Nanobody design against a Streptomyces DUF6907 domain-containing protein

The target is a DUF6907 domain-containing protein from Streptomyces, with the sequence: MTEPRPITLPTVDHGEITLTCPAWCTGHTDHHPGTYRADLTHYGLEHRLTFNGSELFRLMLAQTPYADRASRDTCAYVEQSGYTGSLTPASLYDLAAGLDHAADRMREFADRLAVLLDGSSQ

The starting nanobody, numbered sequentially rather than by an antibody scheme, is: QVQLQESGGGLVQAGGSLRLSCAASGNTDGIINTGWYRQAPGKEREFVAGIRGDVPAYADSVKGRFTISRDNAKNTVYLQMNSLKPEDTAVYYCAAFGLRPEGSYWGQGTQVTVSS

A model of the two together, with the target as the first chain:
């Protein structure tokens, strides 16, 4: 249904670069003009893993098509928050349950990524 | 959280030189490039020079006159500005960027004034 979308982005070292956004890419409206070609990155929808309204992890599909020091393959980009808390025993059990749920979500994401990569190599 | 502090701005005669410094403090993990931007009154902010690792990039208007460099031990990026022209008059901002747009940081700016 969603067609690949061409986009042209300025870079400081290679001028304007035309990319084709994969279907999962959410766009580049926040692109900054100080970007090098090697750092141009497609990001997918953010999946936030939270506990009591606070973010613990953020993950999304990512691809950096001109990477010079990392893989150019589609991958999972993961950010860990700086969450801190002083928890009661009950709250600590709640966090443990939340982490179990987050682990299920991560495994589902990993399965989706694996299918995506296998389809690309075929 | 990253904080950037510019220094080295001032008043200089045309043909003169200045060296700007941008000192970074805080957690600089995730910063992939650092650069200088400038804004003259009534104009849009424009890229001047940047450095990614050891790879510099320059706006056409400053190539050959400005040199960007980095001292990793001091977490500081320098802009050596030579052969200054009145057209270089602006507030100069240091900026540091991660891969994600929300990982960007800006200094407060330092005034550079080049007199005829």
């Amino acid at each position: 249904m969603t067609e690949p979308r061409p986009i042209t982005l300025p870079t400081v070292d290679h001028g304007e670069i035309t990319l084709t956004c994969p279907a999962w890419c959410t766009g580049h409206t926040d692109h900054h003009p100080g970007t090098y070609r090697a750092d141009l990155t497609h990001y997918g929808l953010e999946h936030r893993l939270t506990f009591n309204g606070s973010e613990l992890f953020r993950l999304m599909l990512a691809q950096t098509p001109y990477a010079d020091r990392a893989s150019r393959d589609t991958c999972a980009y993961v950010e860990q928050s700086g969450y801190t808390g002083s928890l009661t025993p009950a709250s600590l059990y709640d966090l443990a349950a939340g982490l179990d749920h987050a682990a299920d979500r991560m495994r589902e994401f990993a399965d989706r990524l694996a299918v995506l990569l296998d389809g690309s190599s075929q | 959280q990253v904080q950037l502090q510019e220094s080295g701005g001032g008043l200089v005669q045309a043909g003169g030189s200045l060296r700007l410094s941008c000192a970074a403090s805080g957690n600089t993990d995730g910063i992939i490039n650092t650069g200088w931007y400038r804004q003259a009154p009534g104009k849009e902010r424009e890229f001047v020079a940047g450095i990614r690792g050891d790879v510099p990039a320059y706006a056409d208007s400053v190539k050959g006159r400005f040199t960007i460099s980095r001292d990793n031990a001091k977490n500081t990026v320098y802009l050596q500005m030579n052969s200054l022209k009145p057209e270089d008059t602006a507030v100069y901002y240091c900026a540091a960027f991660g891969l994600r747009p929300e990982g960007s940081y800006w200094g407060q700016g330092t005034q550079v004034t080049v007199s005829s």

All structures and binding effects described here are predicted by computation, and none is measured in a laboratory.

The first candidate combines p.Pro56Leu and p.Ala57Thr in CDR2, and it outperforms the starting design in silico. Pro56 only grazes target Tyr36, and Leu56 makes no lasting contact. Ala57 rests against target Val12 and Tyr36, whereas the larger, polar Thr57 meets Asp13 and Tyr36. Threonine may suit this partly polar patch, though its effect is not isolated and the binder loses hydrogen bonds from Tyr37 to target Gly34 and from the Gly50 and Arg52 backbone to target Tyr36. Both mutations carry forward in the reference, the best design so far.

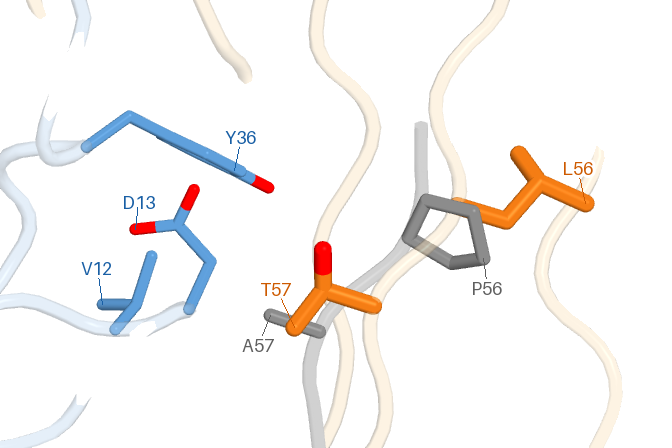
p.Ala57Thr and p.Pro56Leu are shown near target Val12, Asp13 and Tyr36, with old side chains gray, new ones orange and target residues blue. Here and below, any dashes link polar atoms that lie close in one sampled model; the text goes by what most predictions agree on, which may be fewer bonds.

With p.Ile51Val in CDR2 and p.Arg100Asn in CDR3, the next candidate underperforms the reference. Either residue at 51 just brushes target Tyr36. Arg100, however, lies along target Tyr43, Met60 and Tyr77 and forms a salt bridge with Glu46. The short, neutral asparagine keeps only faint contacts, the pose shifts, and binder Pro101 leaves target Asp30. Losing arginine's reach and charge is the likelier cause.

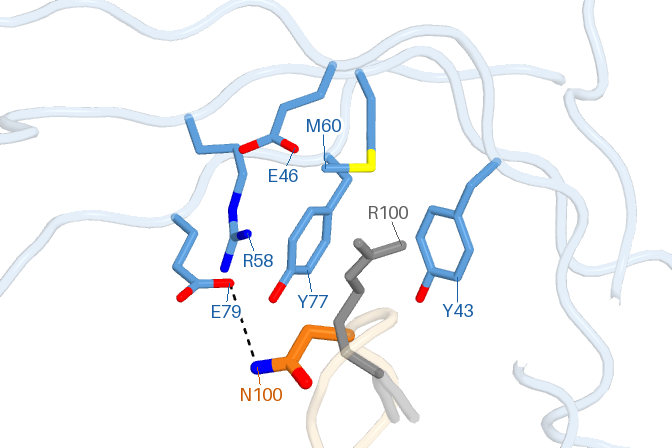
p.Arg100Asn is shown with target Tyr43, Glu46, Arg58, Met60, Tyr77 and Glu79.

Pairing p.Asn33Ser in CDR1 with the reversion p.Thr57Ala is predicted to be damaging. Ser33 keeps asparagine's packing on target Tyr36 but lacks its hydrogen bond to the Gly34 backbone. Ala57 touches target Val12 and Asp13 and gives up Tyr36, which binder Gly50 and Val55 now engage. The result fits a preference for threonine at 57, although serine may share the blame.

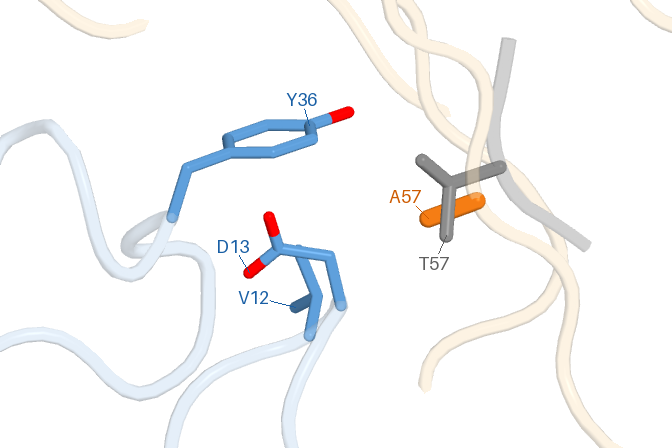
p.Thr57Ala is shown beside target Val12, Asp13 and Tyr36.

A candidate carrying p.Arg52Thr in CDR2 and p.Phe97Leu in CDR3 underperforms by a wide margin, and no reliable complex is predicted. In the reference, Arg52 packs against target Tyr36 and Asp39 and forms salt bridges with Asp39 and Asp68, while Phe97 covers target His32 and Gly34. Threonine has neither the length nor the charge to pair with those aspartates, and leucine removes a flat aromatic face. Either loss could matter.

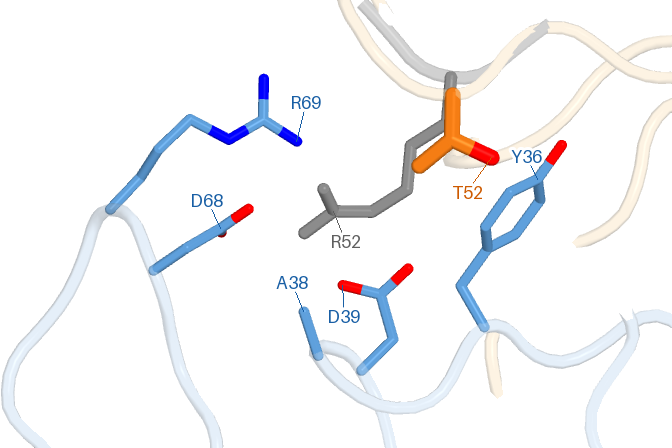
p.Arg52Thr is overlaid on the reference pose, with target Tyr36, Ala38, Asp39, Asp68 and Arg69.

The mutations p.Ile51Leu and p.Leu99Val are predicted to be tolerated, with no real change from the reference. Leu51 is as marginal to target Tyr36 as isoleucine. In CDR3, Leu99 leans on target Asp39, whereas the smaller Val99 only skims Tyr43 and Tyr77. A hydrocarbon side chain against an aspartate probably contributes little, which would make that contact cheap to lose. The reference stays as it is.

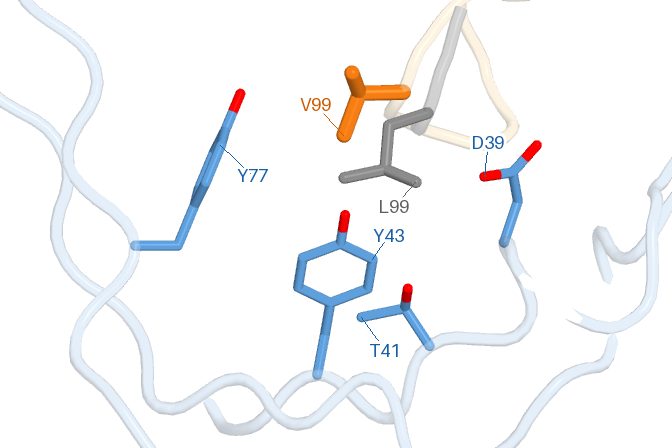
p.Leu99Val is shown with target Asp39, Thr41, Tyr43 and Tyr77.

Changing neighboring CDR2 residues with p.Arg52Trp and p.Gly53Gln is predicted to be severely damaging. The binder has no dependable pose. Tryptophan could in principle stack on target Tyr36, but it cannot replace the salt bridges to Asp39 and Asp68. Gly53 has no stable target contact to lose, though glutamine could restrict the loop's backbone.

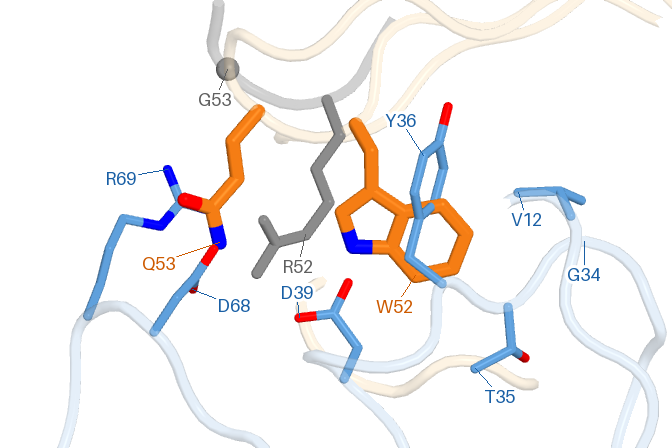
p.Arg52Trp and p.Gly53Gln are placed on the reference pose, near target residues including Tyr36, Asp39 and Asp68.

The CDR3 pair p.Leu99Ile and p.Ser104His performs on a par with the reference in silico and is not kept. Ile99 preserves leucine's contact with target Asp39, and His104 packs against target His32, which serine hardly reaches. Binder Thr57 gains a hydrogen bond to target Tyr36, while Asn33 and Phe97 lose their contacts with target Gly34. These gains and losses may cancel.

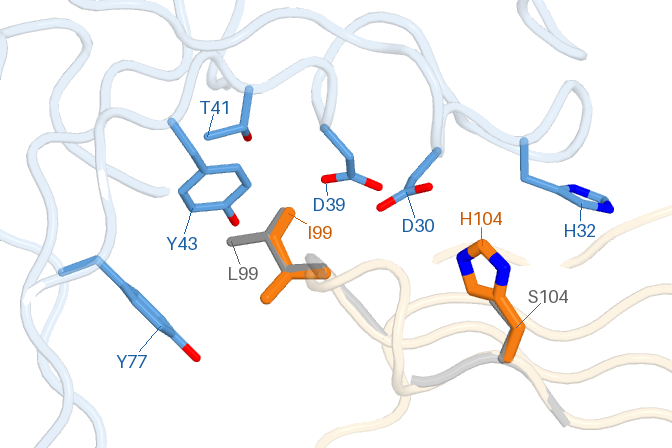
p.Leu99Ile and p.Ser104His are shown with target residues including His32, Asp39 and Tyr43.

When p.Arg52Tyr accompanies p.Glu102Asp, the candidate heavily underperforms and cannot be placed on the target with confidence. Tyrosine offers a ring and a hydroxyl but no positive charge for target Asp39 and Asp68. In CDR3, Glu102 forms a salt bridge with target Arg58 while sitting near the like charges of Glu46 and Glu79. Aspartate keeps the charge on a shorter arm, so the change at 52 seems the more disruptive.

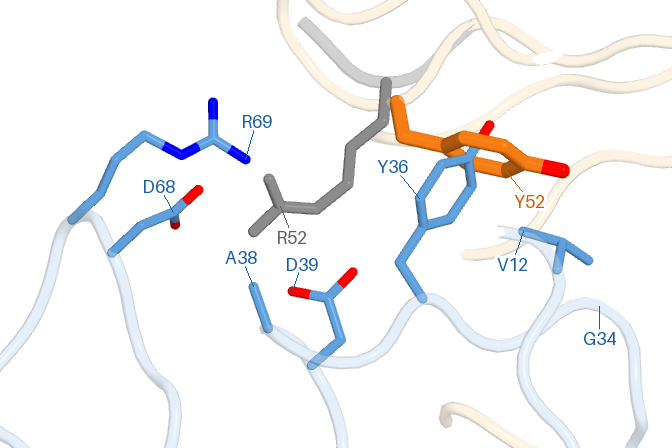
p.Arg52Tyr is superimposed on the reference pose, with target residues including Tyr36, Asp39, Asp68 and Arg69.

The combination of p.Asn33Trp and p.Ile51Val is predicted to be highly damaging, and it yields no trustworthy pose. Asn33 sits close against target Gly34 and Tyr36, where a bulky indole may not fit. Valine only trims a side chain that scarcely meets target Tyr36, making tryptophan the stronger suspect.

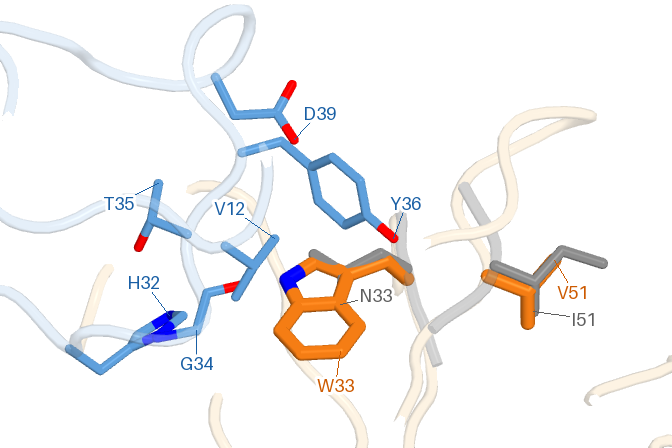
p.Asn33Trp and p.Ile51Val are shown with target residues including Gly34, Thr35 and Tyr36.

Introducing p.Arg52Leu with p.Pro101His also leaves the candidate far behind the reference in silico. The complex is too uncertain to assign contacts. Leucine would put an uncharged hydrocarbon beside target Asp39 and Asp68. Histidine replaces a proline that rests on target Asp30 and may help shape CDR3, so both mutations have a plausible cost.

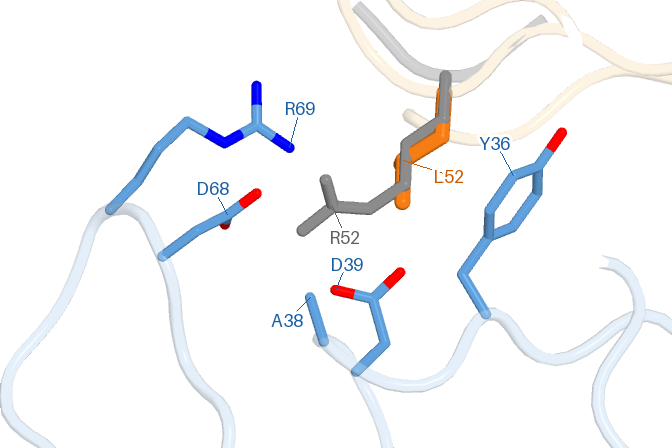
p.Arg52Leu is laid over the reference pose, with target Tyr36, Ala38, Asp39, Asp68 and Arg69.

Together, p.Ile51Val and p.Gly53Tyr are predicted to be neutral, and the reference is retained. Val51 remains at the fringe of target Tyr36. Tyr53 adds packing on target Arg69, where glycine offers none, while binder Thr57 stops packing on Tyr36. Position 53 thus appears to have room for a large residue. The tolerance of Val51 here also points toward Asn100 and Trp33 as the liabilities in the earlier candidates containing it.

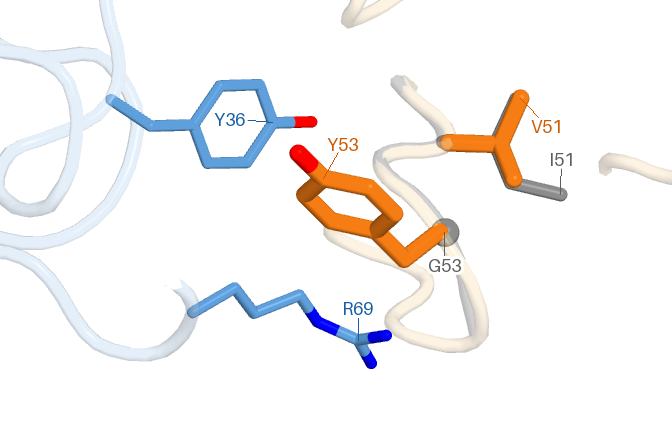
p.Ile51Val and p.Gly53Tyr are shown beside target Tyr36 and Arg69.

The candidate with p.Asn33Ile and p.Leu99Phe underperforms in silico. Ile33 packs on target Tyr36, but its side chain cannot hydrogen bond to Gly34. Phe99 leaves target Asp39 for the rings of Tyr43 and Tyr77. Binder Gly50 and Thr57 gain hydrogen bonds to target Tyr36, Thr57 reaches Val12, and Phe97 loses Gly34. These mixed changes do not clearly explain the decline.

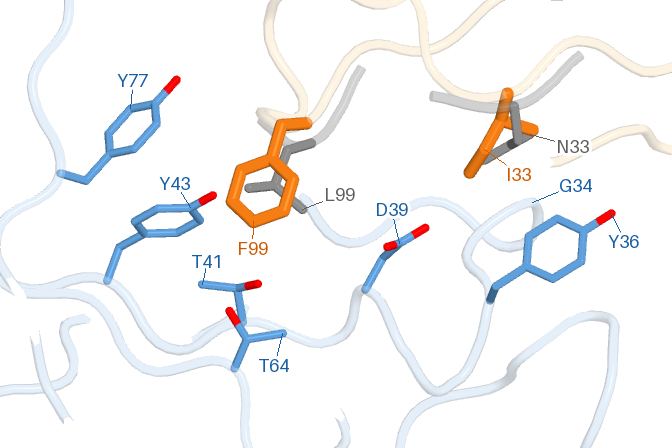
p.Leu99Phe and p.Asn33Ile are shown with target residues including Gly34, Tyr36, Asp39, Tyr43 and Tyr77.

Adding positive charge to CDR3 through p.Phe97Arg and p.Glu102Arg is predicted to be damaging. Arg97 keeps phenylalanine's packing on target His32 and Gly34 and adds a hydrogen bond to His32. Arg102 pairs with target Glu46 but now faces a like charge in Arg58, glutamate's former partner. Elsewhere, binder Arg100 gains a salt bridge to target Glu79 and Gly50 and Thr57 hydrogen bond to Tyr36, while Asn33 loses its bond to Gly34. Repulsion from target Arg58 or the loss of the aromatic ring may outweigh the new polar contacts.

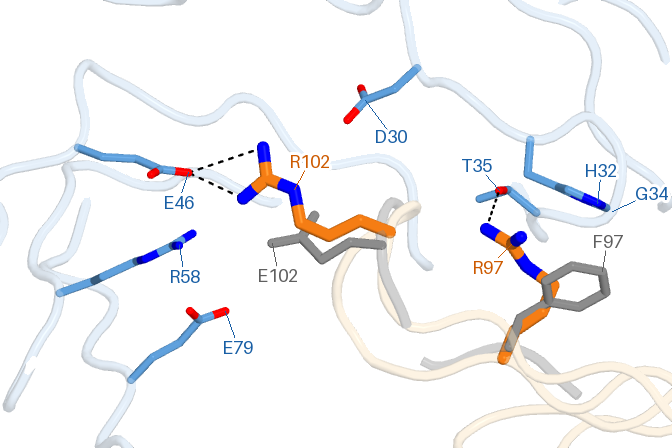
p.Phe97Arg and p.Glu102Arg are shown with target residues including His32, Gly34, Glu46, Arg58 and Glu79.

In the same loop, p.Leu99Pro with p.Gly103His is predicted to be advantageous. Pro99 trades leucine's contact with target Asp39 for packing on Tyr77 and a backbone hydrogen bond to Tyr43. His103 lightly touches target Tyr77 and Glu79, where glycine has no steady contact. Adding a proline and removing a glycine could both stiffen CDR3 in a useful shape, so neither can take sole credit. Both enter the reference.

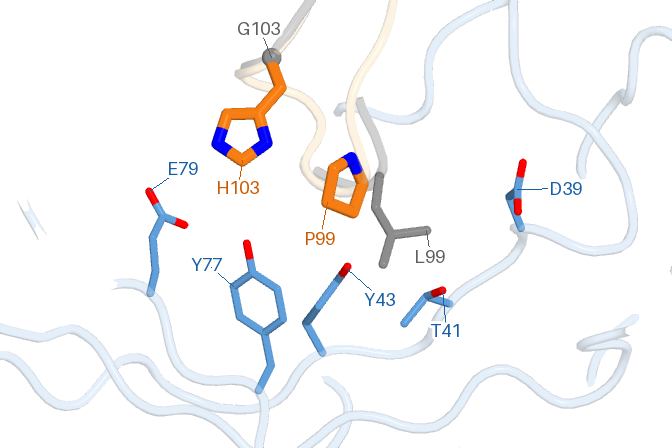
p.Leu99Pro and p.Gly103His are shown with target Asp39, Thr41, Tyr43, Tyr77 and Glu79.

Against this updated reference, p.Arg52Lys with p.Phe97Glu underperforms drastically, giving no credible binding pose. Lysine keeps the positive charge but lacks the broad guanidinium group with which arginine can span target Asp39 and Asp68. Glutamate replaces the ring on target His32 and Gly34 with a negative charge near an already acidic surface. That second change prevents a clean verdict on lysine.

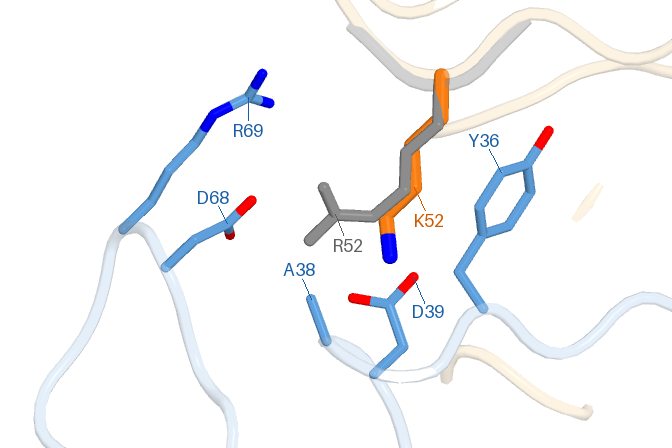
p.Arg52Lys is mapped onto the reference pose, with target Tyr36, Ala38, Asp39, Asp68 and Arg69.

The CDR1 mutations p.Gly30Ile and p.Asn33His give a candidate that outperforms the reference in silico, and both are kept. Neither residue at binder position 30 makes a persistent target contact. His33 packs on target Tyr36 without asparagine's hydrogen bond to Gly34, so that bond appears dispensable and cannot by itself explain the results with serine or isoleucine. Binder Thr57 gains packing on target Val12 and a hydrogen bond to Tyr36, while Phe97 loses Gly34. A compact polar ring may suit Tyr36, though Ile30 could contribute through loop shape.

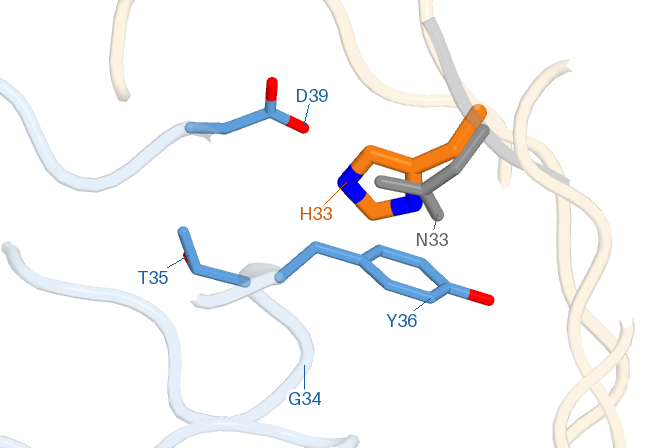
p.Asn33His is shown with target Gly34, Thr35, Tyr36 and Asp39.

This candidate is the best overall, with a confidently modelled interface, and it far outperforms the starting design in silico. It carries p.Gly30Ile, p.Asn33His, p.Pro56Leu, p.Ala57Thr, p.Leu99Pro and p.Gly103His, and its sequence is: QVQLQESGGGLVQAGGSLRLSCAASGNTDIIIHTGWYRQAPGKEREFVAGIRGDVLTYADSVKGRFTISRDNAKNTVYLQMNSLKPEDTAVYYCAAFGPRPEHSYWGQGTQVTVSS

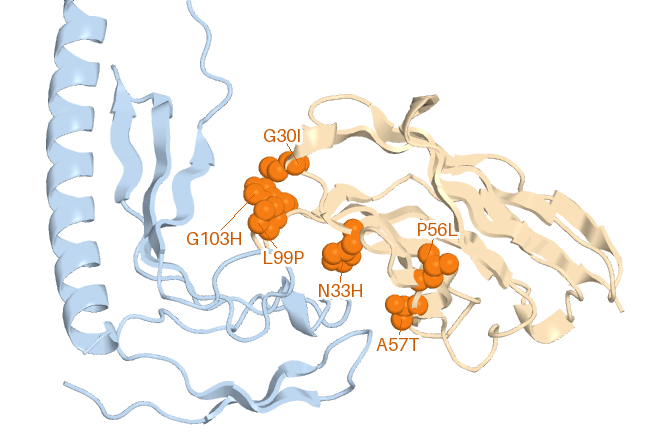
The final complex is shown with the target pale blue, the binder pale orange and side chains that differ from the start as orange spheres.

The predictions favor keeping arginine at binder position 52, against target Tyr36, Asp39 and Asp68. Every candidate replacing it loses a reliable pose, although each carries a second mutation. They also favor Arg100, long enough to lie across target Tyr43, Met60 and Tyr77 and pair with Glu46. Around target Tyr36, the preferred partners are a modest polar ring, His33, and a small hydroxyl-bearing residue, Thr57, which also covers Val12 and Asp13.

In CDR3, the favored combination is aromatic Phe97 on target His32, rigid Pro99 at Tyr43 and Tyr77, Pro101 on Asp30, acidic Glu102 toward Arg58, and His103, which hydrogen bonds to Glu79 in the final model. Binder Ile32 and the framework residues Tyr37 and Phe47 add packing but are untested, while positions 51, 53 and 104 appear permissive. With the caution that mutations come in pairs, the predictions argue against tryptophan at 33, a short neutral residue at 100, charged replacements at 97 and charge reversal at 102.